# Designing a nanobody against CbpM

The target was the chaperone modulatory protein CbpM from Amorphus.

Target sequence: MSYTEDQVVATVETLSVERLRRWVAEGWIIPATGEAVLTFTEIDVARVRLVCHLTDELDVGEEAVPVILSLLDQVHGLRGELKRLAGAIERQPETVRDAIRRELEPDRTG

Starting nanobody, numbered sequentially along the chain: QVQLQESGGGLVQAGGSLRLSCAASGSFFTVILMGWYRQAPGKQREFVAISLGSWSGEAGSVKGRFTISRDNAKNTVYLQMNSLEPEDTAVYYCNVLDGWEEYWGQGTQVTVSA

A model of the two together, with the target as the first chain:
């Protein structure tokens, strides 16, 4: 679940410790706060891998990287909220679920 | 919750072609990032190709021979592999990023005989 700096470098293809430390210093990657040793989550690994692709394969300018990361943070949050709502709906009786499903279908007139 | 179904691997002669596909199910949204990696026995896993929205890129070692594409309506990514060489022999893995949740396929074997 959590990764050390060395484990992140070993897991992410072509990552160097120098690049990882630079991105932490820039705030693009935000490891666990308050710890004497940096630890990284699965989300942090995904962010690091994406930054590698943005800079290496997609040639995204560095000024855009934090913007892309911020937008993906918002997407992740919104998807999380929708998953929680969907879970609540799934716990309802079938008649309620069917009614909601019909309301969500486009171009319906009742 | 995202589940990945890879297909298209197999045995092919050098110079041949294969098309890999990976369908992501279980997400109500278009998946943001889809890609391909490969791992040959005894080697580190390496990047092959990535699709992020309308952007795409292939690793230098396969550029010009492999092309990534996607069908957003099906949440499916494809890897067209042409001019295959024995050095392309590996297990190919689909990688998907849904939000910040990263998913990996179980892999499909590609074997290129001389």
């Amino acid at each position: 679940m959590s990764y050390t700096e060395d484990q992140v470098v070993a897991t992410v293809e072509t990552l160097s410790v120098e690049r990882l430390r630079r991105w932490v210093a820039e705030g693009w990657i935000i490891p666990a706060t308050g710890e004497a040793v940096l630890t990284f989550t699965e989300i942090d690994v995904a962010r690091v891998r994406l930054v590698c692709h943005l800079t290496d394969e997609l040639d995204v300018g560095e000024e855009a990287v934090p913007v892309i990361l911020s937008l993906l943070d918002q997407v992740h949050g919104l998807r999380g909220e929708l998953k929680r709502l969907a879970g609540a709906i799934e716990r309802q009786p079938e008649t309620v679920r069917d009614a909601i499903r019909r309301e969500l279908e486009p171009d319906r007139t009742g | 919750q995202v589940q990945l179904q890879e297909s298209g691997g197999g045995l092919v002669q050098a110079g041949g072609s294969l098309r890999l596909s990976c369908a992501a199910s279980g997400s109500f949204f278009t998946v943001i990032l889809m890609g391909w990696y490969r791992q040959a026995p005894g080697k580190q896993r390496e990047f092959v190709a990535i699709s992020l929205g309308s952007w795409s890129g292939e690793a230098g070692s396969v550029k010009g021979r492999f092309t990534i594409s996607r069908d957003n309506a099906k949440n499916t990514v494809y890897l067209q592999m042409n001019s295959l060489e024995p050095e392309d022999t590996a297990v190919y893995y689909c990688n998907v990023l849904d939000g910040w949740e990263e998913y990996w396929g179980q892999g499909t074997q590609v074997t290129v005989s001389a």

All structures and binding outcomes described here were computed rather than measured.

## Trial 1: I32F + G57M + E102F

With I32F + G57M + E102F, the modelled interface deteriorated sharply. In the starting design, which remained the baseline, binder Ile32 lay against target Leu72 and Arg79, and binder Gly57 grazed target Glu57 and Leu58. Binder Glu102 touched target Ala46 and formed a salt bridge with Arg49. Phenylalanine cannot supply that charge, but the variant had no reliable pose from which to identify a cause.

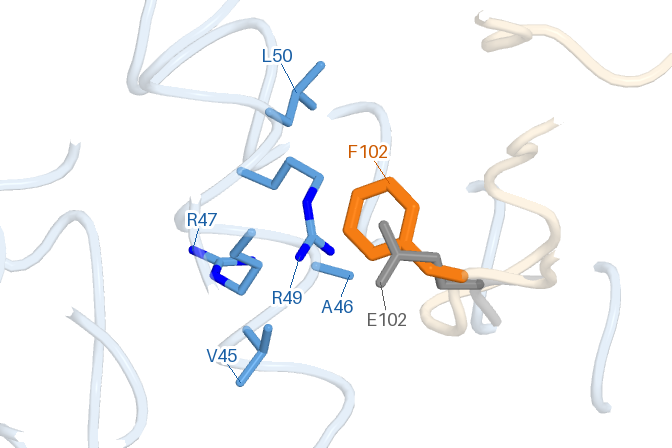
E102F near target Ala46 and Arg49, overlaid on the earlier design's pose, with the old side chain gray, the new one orange and target residues blue. Throughout, dashed lines are the polar contacts of just the one model drawn; the discussion ignores those that don't recur across predictions.

## Trial 2: G99L + E102D

G99L + E102D came out far behind in the prediction. Its binding position was uncertain. Binder Gly99 had sat close to target His76 and Arg79, where leucine might be crowded. Aspartate kept the charge at binder position 102, but may have been too short to reach target Arg49.

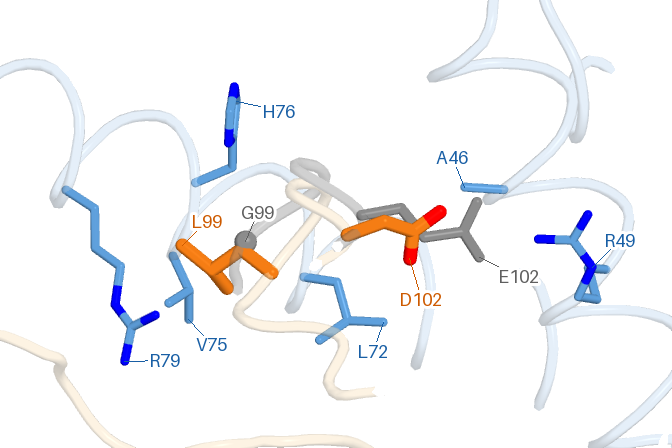
G99L and E102D with target Ala46, Arg49, His76 and Arg79.

## Trial 3: W55I + W100L

W55I + W100L left predicted binding about the same, and the baseline stood. Binder Trp55 had contacted target Leu58, Val60 and Ile68, whereas isoleucine reached only Leu58. Binder Trp100 had nestled among target residues including Ile43, Leu50, Leu72 and His76, with a hydrogen bond to Asp73. Leucine retained just Ile43 and His76. Smaller hydrophobic side chains apparently sufficed, despite the tryptophans' extensive contacts.

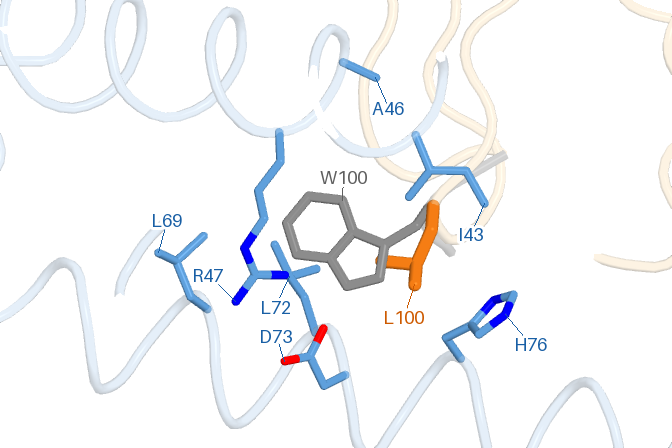
W100L among target Ile43, Leu72, Asp73 and His76.

## Trial 4: L52D + E102M

L52D + E102M was predicted to diminish binding greatly. No dependable complex emerged. Aspartate put a charge where binder Leu52 had made a hydrophobic contact with target Leu58, while methionine removed the charge that paired with target Arg49. Either mismatch could have been responsible.

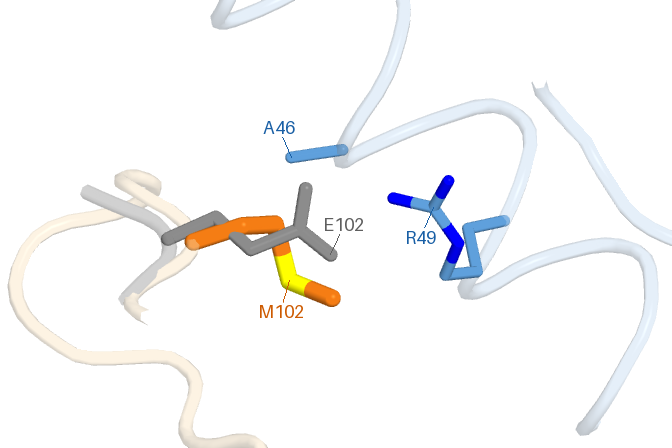
E102M overlaid on the earlier design's pose, beside target Ala46 and Arg49.

## Trial 5: T30Y + L97S + E102Q

The T30Y + L97S + E102Q variant was expected to be a much weaker binder. It could not be placed reliably. Binder Thr30 had hydrogen-bonded to target Arg79 through its backbone, and binder Leu97 had brushed target Ala46. Glutamine has glutamate's shape without its charge. Every variant lacking binder Glu102 had fared badly, suggesting that its salt bridge mattered, although other mutations always accompanied its loss.

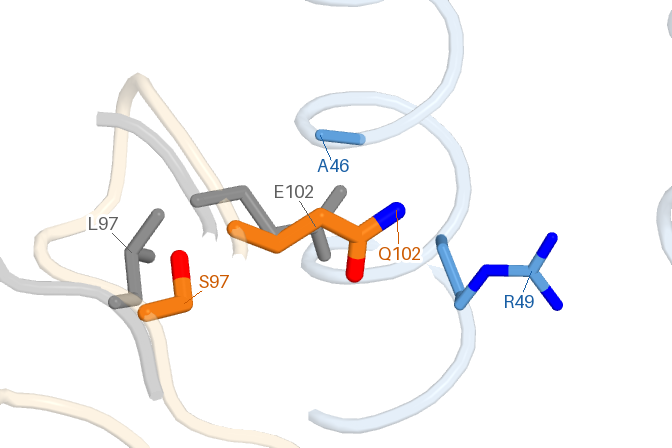
E102Q and L97S near target Ala46 and Arg49.

## Trial 6: I32Y + G99T

The modelled interface deteriorated with I32Y + G99T. Binder Tyr32 exchanged target Leu72 for Val75 and hydrogen-bonded to Arg79. Binder Thr99 rested against target His76 and made a backbone hydrogen bond to it. However, binder Asp98 lost its salt bridge with target Arg79. The new bonds may not have repaid the loss of that charge pair and the Leu72 contact.

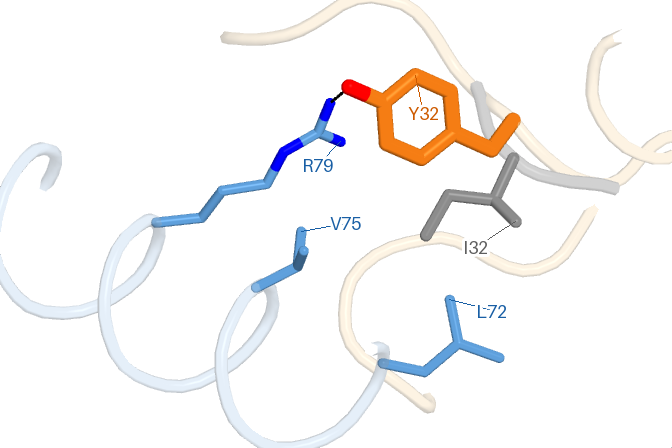
I32Y with target Leu72, Val75 and Arg79.

## Trial 7: L33S + G99D

L33S + G99D finished level with the baseline in the prediction and was not retained. Serine gave up binder Leu33's faint contact with target Leu50. Binder Asp99 gained a hydrogen bond to target His76 and a salt bridge with Lys83. Meanwhile, the salt bridge from binder Asp98 to target Arg79 disappeared, as did binder Trp100's backbone bond to target His76. Gains and losses plausibly cancelled on this basic patch.

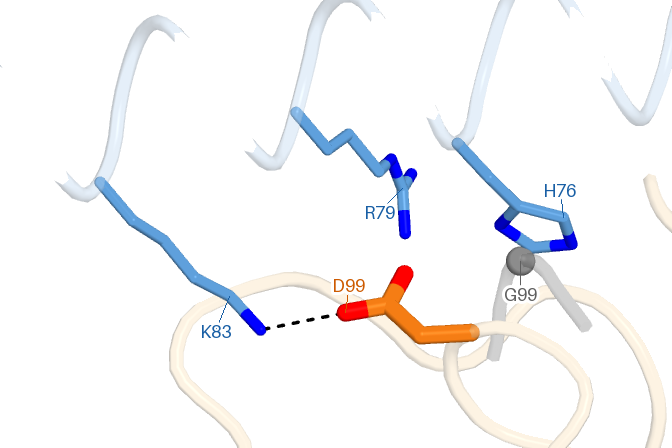
G99D with target His76, Arg79 and Lys83.

## Trial 8: I50T + G99L

Predicted binding fell steeply with I50T + G99L. The complex was too uncertain to interpret. Threonine reduced the hydrophobic surface that binder Ile50 had presented to target His53. Both variants carrying binder Leu99 had done poorly, whereas aspartate had been tolerated, hinting that a bulky nonpolar group did not suit the surroundings of target His76 and Arg79.

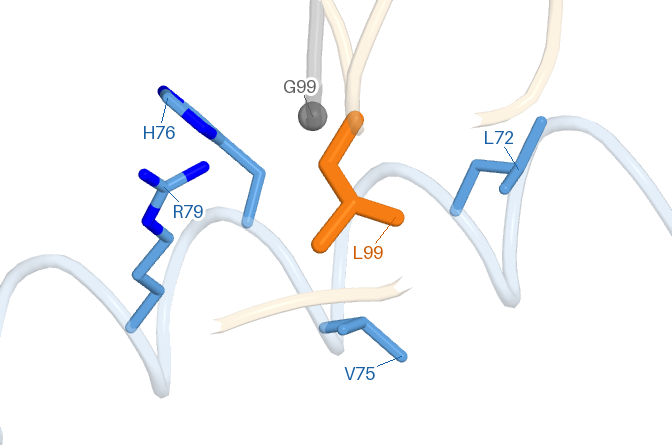
G99L near target Leu72, Val75, His76 and Arg79.

## Trial 9: L33K + W100Y

L33K + W100Y made the modelled interface much worse. No trustworthy pose was found. Lysine introduced a charge near hydrophobic target Leu50, and tyrosine changed the shape and polarity of the ring beside target Ile43 and His76. Serine at binder position 33 and leucine at 100 had been tolerated, so the problem probably lay in the incoming side chains.

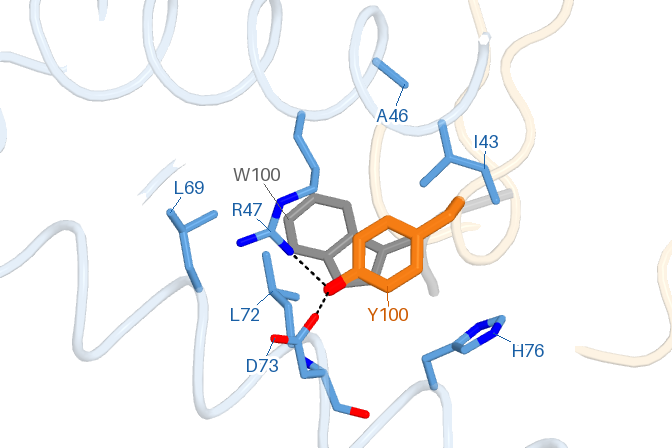
W100Y among target Ile43, Leu72, Asp73 and His76.

## Trial 10: G57R + N95Q

G57R + N95Q had little effect on predicted binding and was set aside. Binder Arg57 lay along target Glu57 and Leu58, hydrogen-bonding to the former's backbone without forming a salt bridge. Binder Leu52 lost its contact with target Leu58, perhaps offsetting the gain. Neither asparagine nor glutamine at binder position 95 engaged the target steadily.

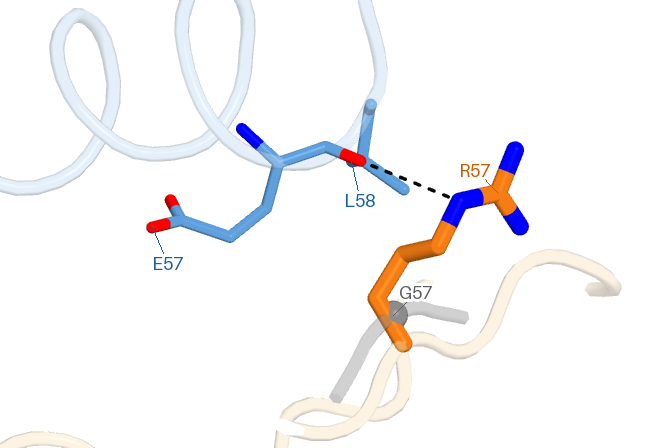
G57R beside target Glu57 and Leu58.

## Trial 11: L33G + N95I + L97Q

L33G + N95I + L97Q fell far behind the baseline in the prediction. Its placement was unreliable. The original binder residues had made little or no target contact, so lost contacts offered little explanation. Glycine may have loosened the binder's structure, or polar glutamine may have been poorly suited to the surface near target Ala46.

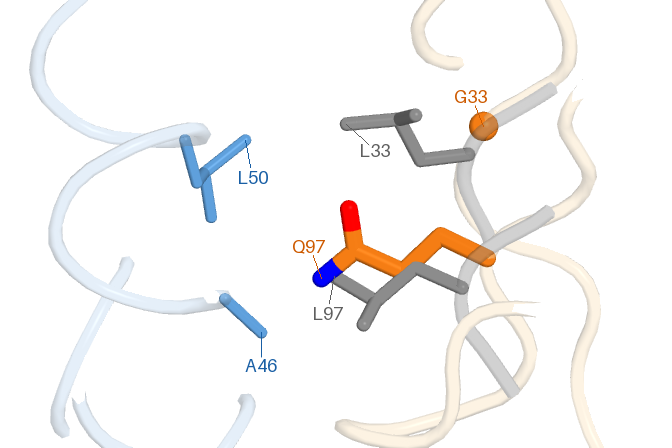
L97Q and L33G with target Ala46 and Leu50.

## Trial 12: F29G + S56Q + L97I

A much weaker binder was expected from F29G + S56Q + L97I. Binder Phe29 had covered target Arg79 and Leu82, but glycine only skimmed Arg79, and binder Ile32 also lost that arginine. Binder Gln56 and Ile97 kept their predecessors' marginal contacts with target Leu58 and Ala46, respectively. Removing the aromatic ring was the likeliest cause, though it was not tested alone.

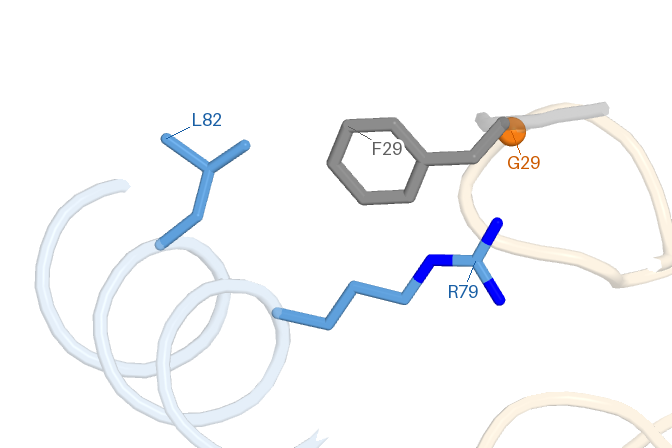
F29G with target Arg79 and Leu82.

## Trial 13: T30W + S56N + N95M

The modelled interface improved with T30W + S56N + N95M, which became the baseline. The mutated binder residues did little directly: Trp30 traded a backbone hydrogen bond for a light touch on target Arg79, Asn56 made no steady contact, and Met95 just reached target Arg49.

Elsewhere, binder Tyr37 gained contact with target Arg49, binder Arg45 hydrogen-bonded to the backbone of target Thr11, and binder Trp55 exchanged target Val60 for Glu57. A subtle repositioning may have helped, but no single mutation could be credited.

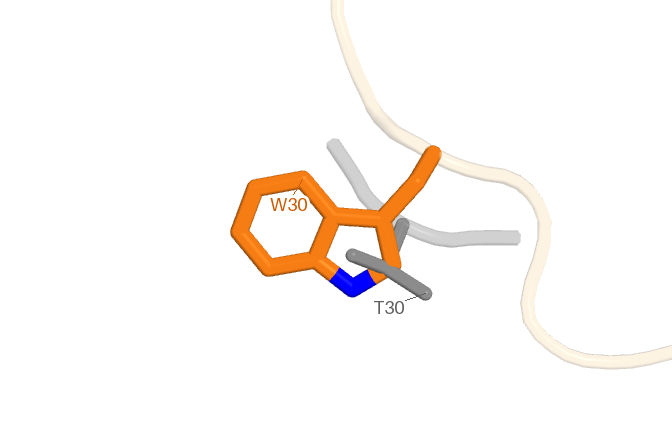
T30W, with no target residue near enough to be drawn.

## Trial 14: F28Y + L97F

F28Y + L97F was predicted to boost binding further and was carried forward. Binder Phe28 had lacked a steady partner, whereas tyrosine settled against target Leu82 and Ala86. Binder Phe97 extended leucine's slight touch into firm contact with target Ala46 and Leu50. Both rings covered nonpolar helical surface, a plausible source of the gain.

Binder Asp98 and Glu101 also gained packing with target Arg79 and Ile43, respectively. Binder Phe29 lost target Arg79, binder Trp100 lost target Ala46, and the bond to target Thr11 disappeared.

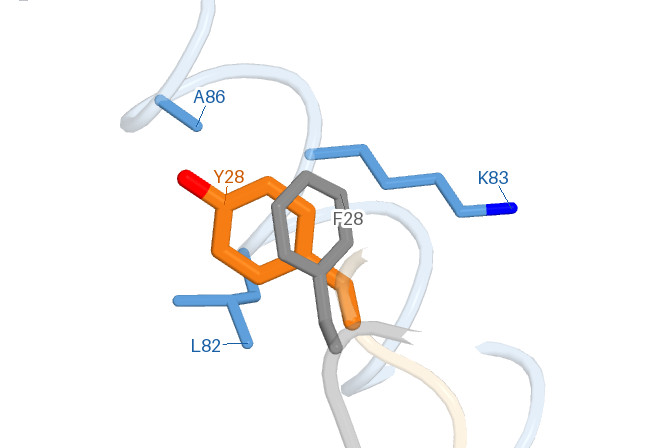
F28Y with target Leu82, Lys83 and Ala86.

## Trial 15: I50V + L52W + D98T

I50V + L52W + D98T came out behind the new baseline in the prediction. Binder Val50 kept target His53 and added Leu58, while binder Trp52 spread beyond target Leu58 to Leu50 and Leu54. Binder Trp55 lost target Glu57. Binder Thr98 preserved a backbone hydrogen bond to target Arg79 but lost aspartate's packing and salt bridge. As in trial 6, new contacts apparently failed to replace that charge pair.

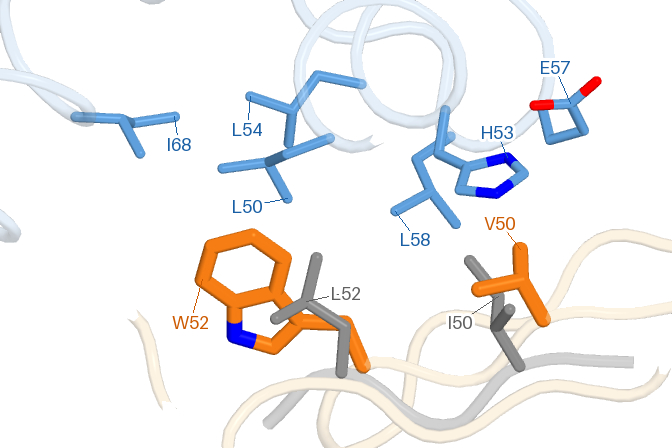
L52W and I50V with target Leu50, His53, Leu54 and Leu58.

## Trial 16: Y28F + I50Y + E101G

With Y28F + I50Y + E101G, predicted binding dropped heavily. The variant had no credible pose. Binder position 28 reverted to the residue that had lacked steady contact, tyrosine may have crowded target His53, and glycine removed binder Glu101's contact with target Ile43. These effects could not be separated.

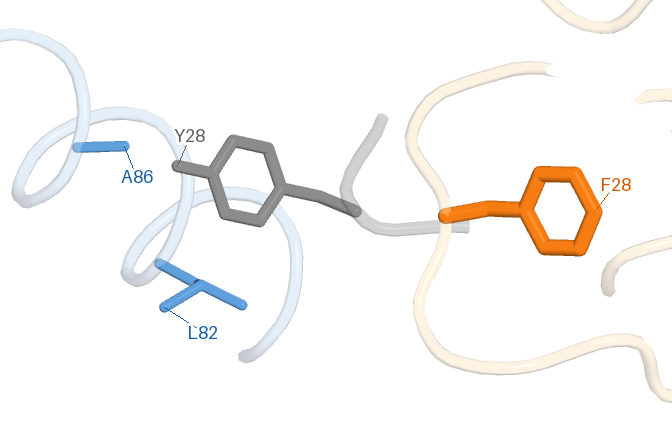
Y28F overlaid on the earlier design's pose, near target Leu82 and Ala86.

## The final design

The best design came from trial 14 and carried F28Y + T30W + S56N + N95M + L97F. It was expected to be a far stronger binder than the start, and its interface was predicted with confidence.

Final sequence: QVQLQESGGGLVQAGGSLRLSCAASGSYFWVILMGWYRQAPGKQREFVAISLGSWNGEAGSVKGRFTISRDNAKNTVYLQMNSLEPEDTAVYYCMVFDGWEEYWGQGTQVTVSA

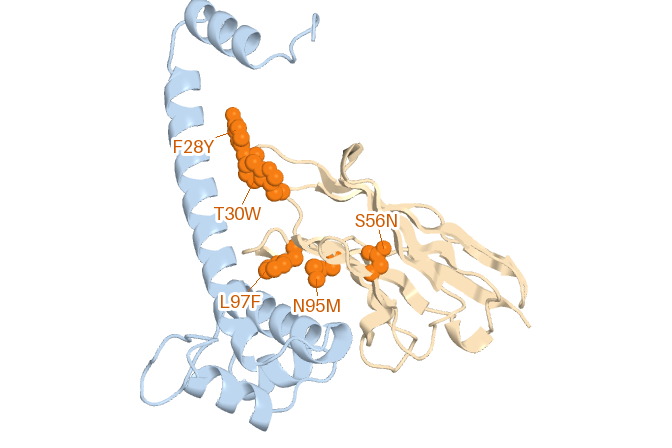
The final complex, with the target pale blue, the binder pale orange and side chains differing from the start shown as orange spheres.

## What the predictions favored

The predictions favored acidic binder residues opposite the target's arginines: Glu102 for Arg49 and Asp98 for Arg79. They also favored aromatic cover on the helices, with binder Phe97 against target Ala46 and Leu50, and binder Tyr28 against target Leu82 and Ala86. In the final model, binder Trp30 lay against target Arg79 and Leu82, where Phe29 had originally sat.

Hydrophobic binder residues supported this arrangement: Ile32 met target Leu72, Phe47 and Ile50 met target His53, and Leu52 and Trp55 met target Leu58. Binder Tyr37 hydrogen-bonded to target His53, and binder Arg45 paired with target Glu13. Binder positions 55 and 100 tolerated smaller hydrophobic side chains.

Changes to avoid on the binder appeared to include replacing Glu102, removing the acid at 98, stripping the ring from 29, and placing leucine at 99 or polar residues at 97. Because mutations always came in groups, these preferences remained inferences. Added contacts alone did not ensure better predicted binding, especially when they came at the expense of a salt bridge.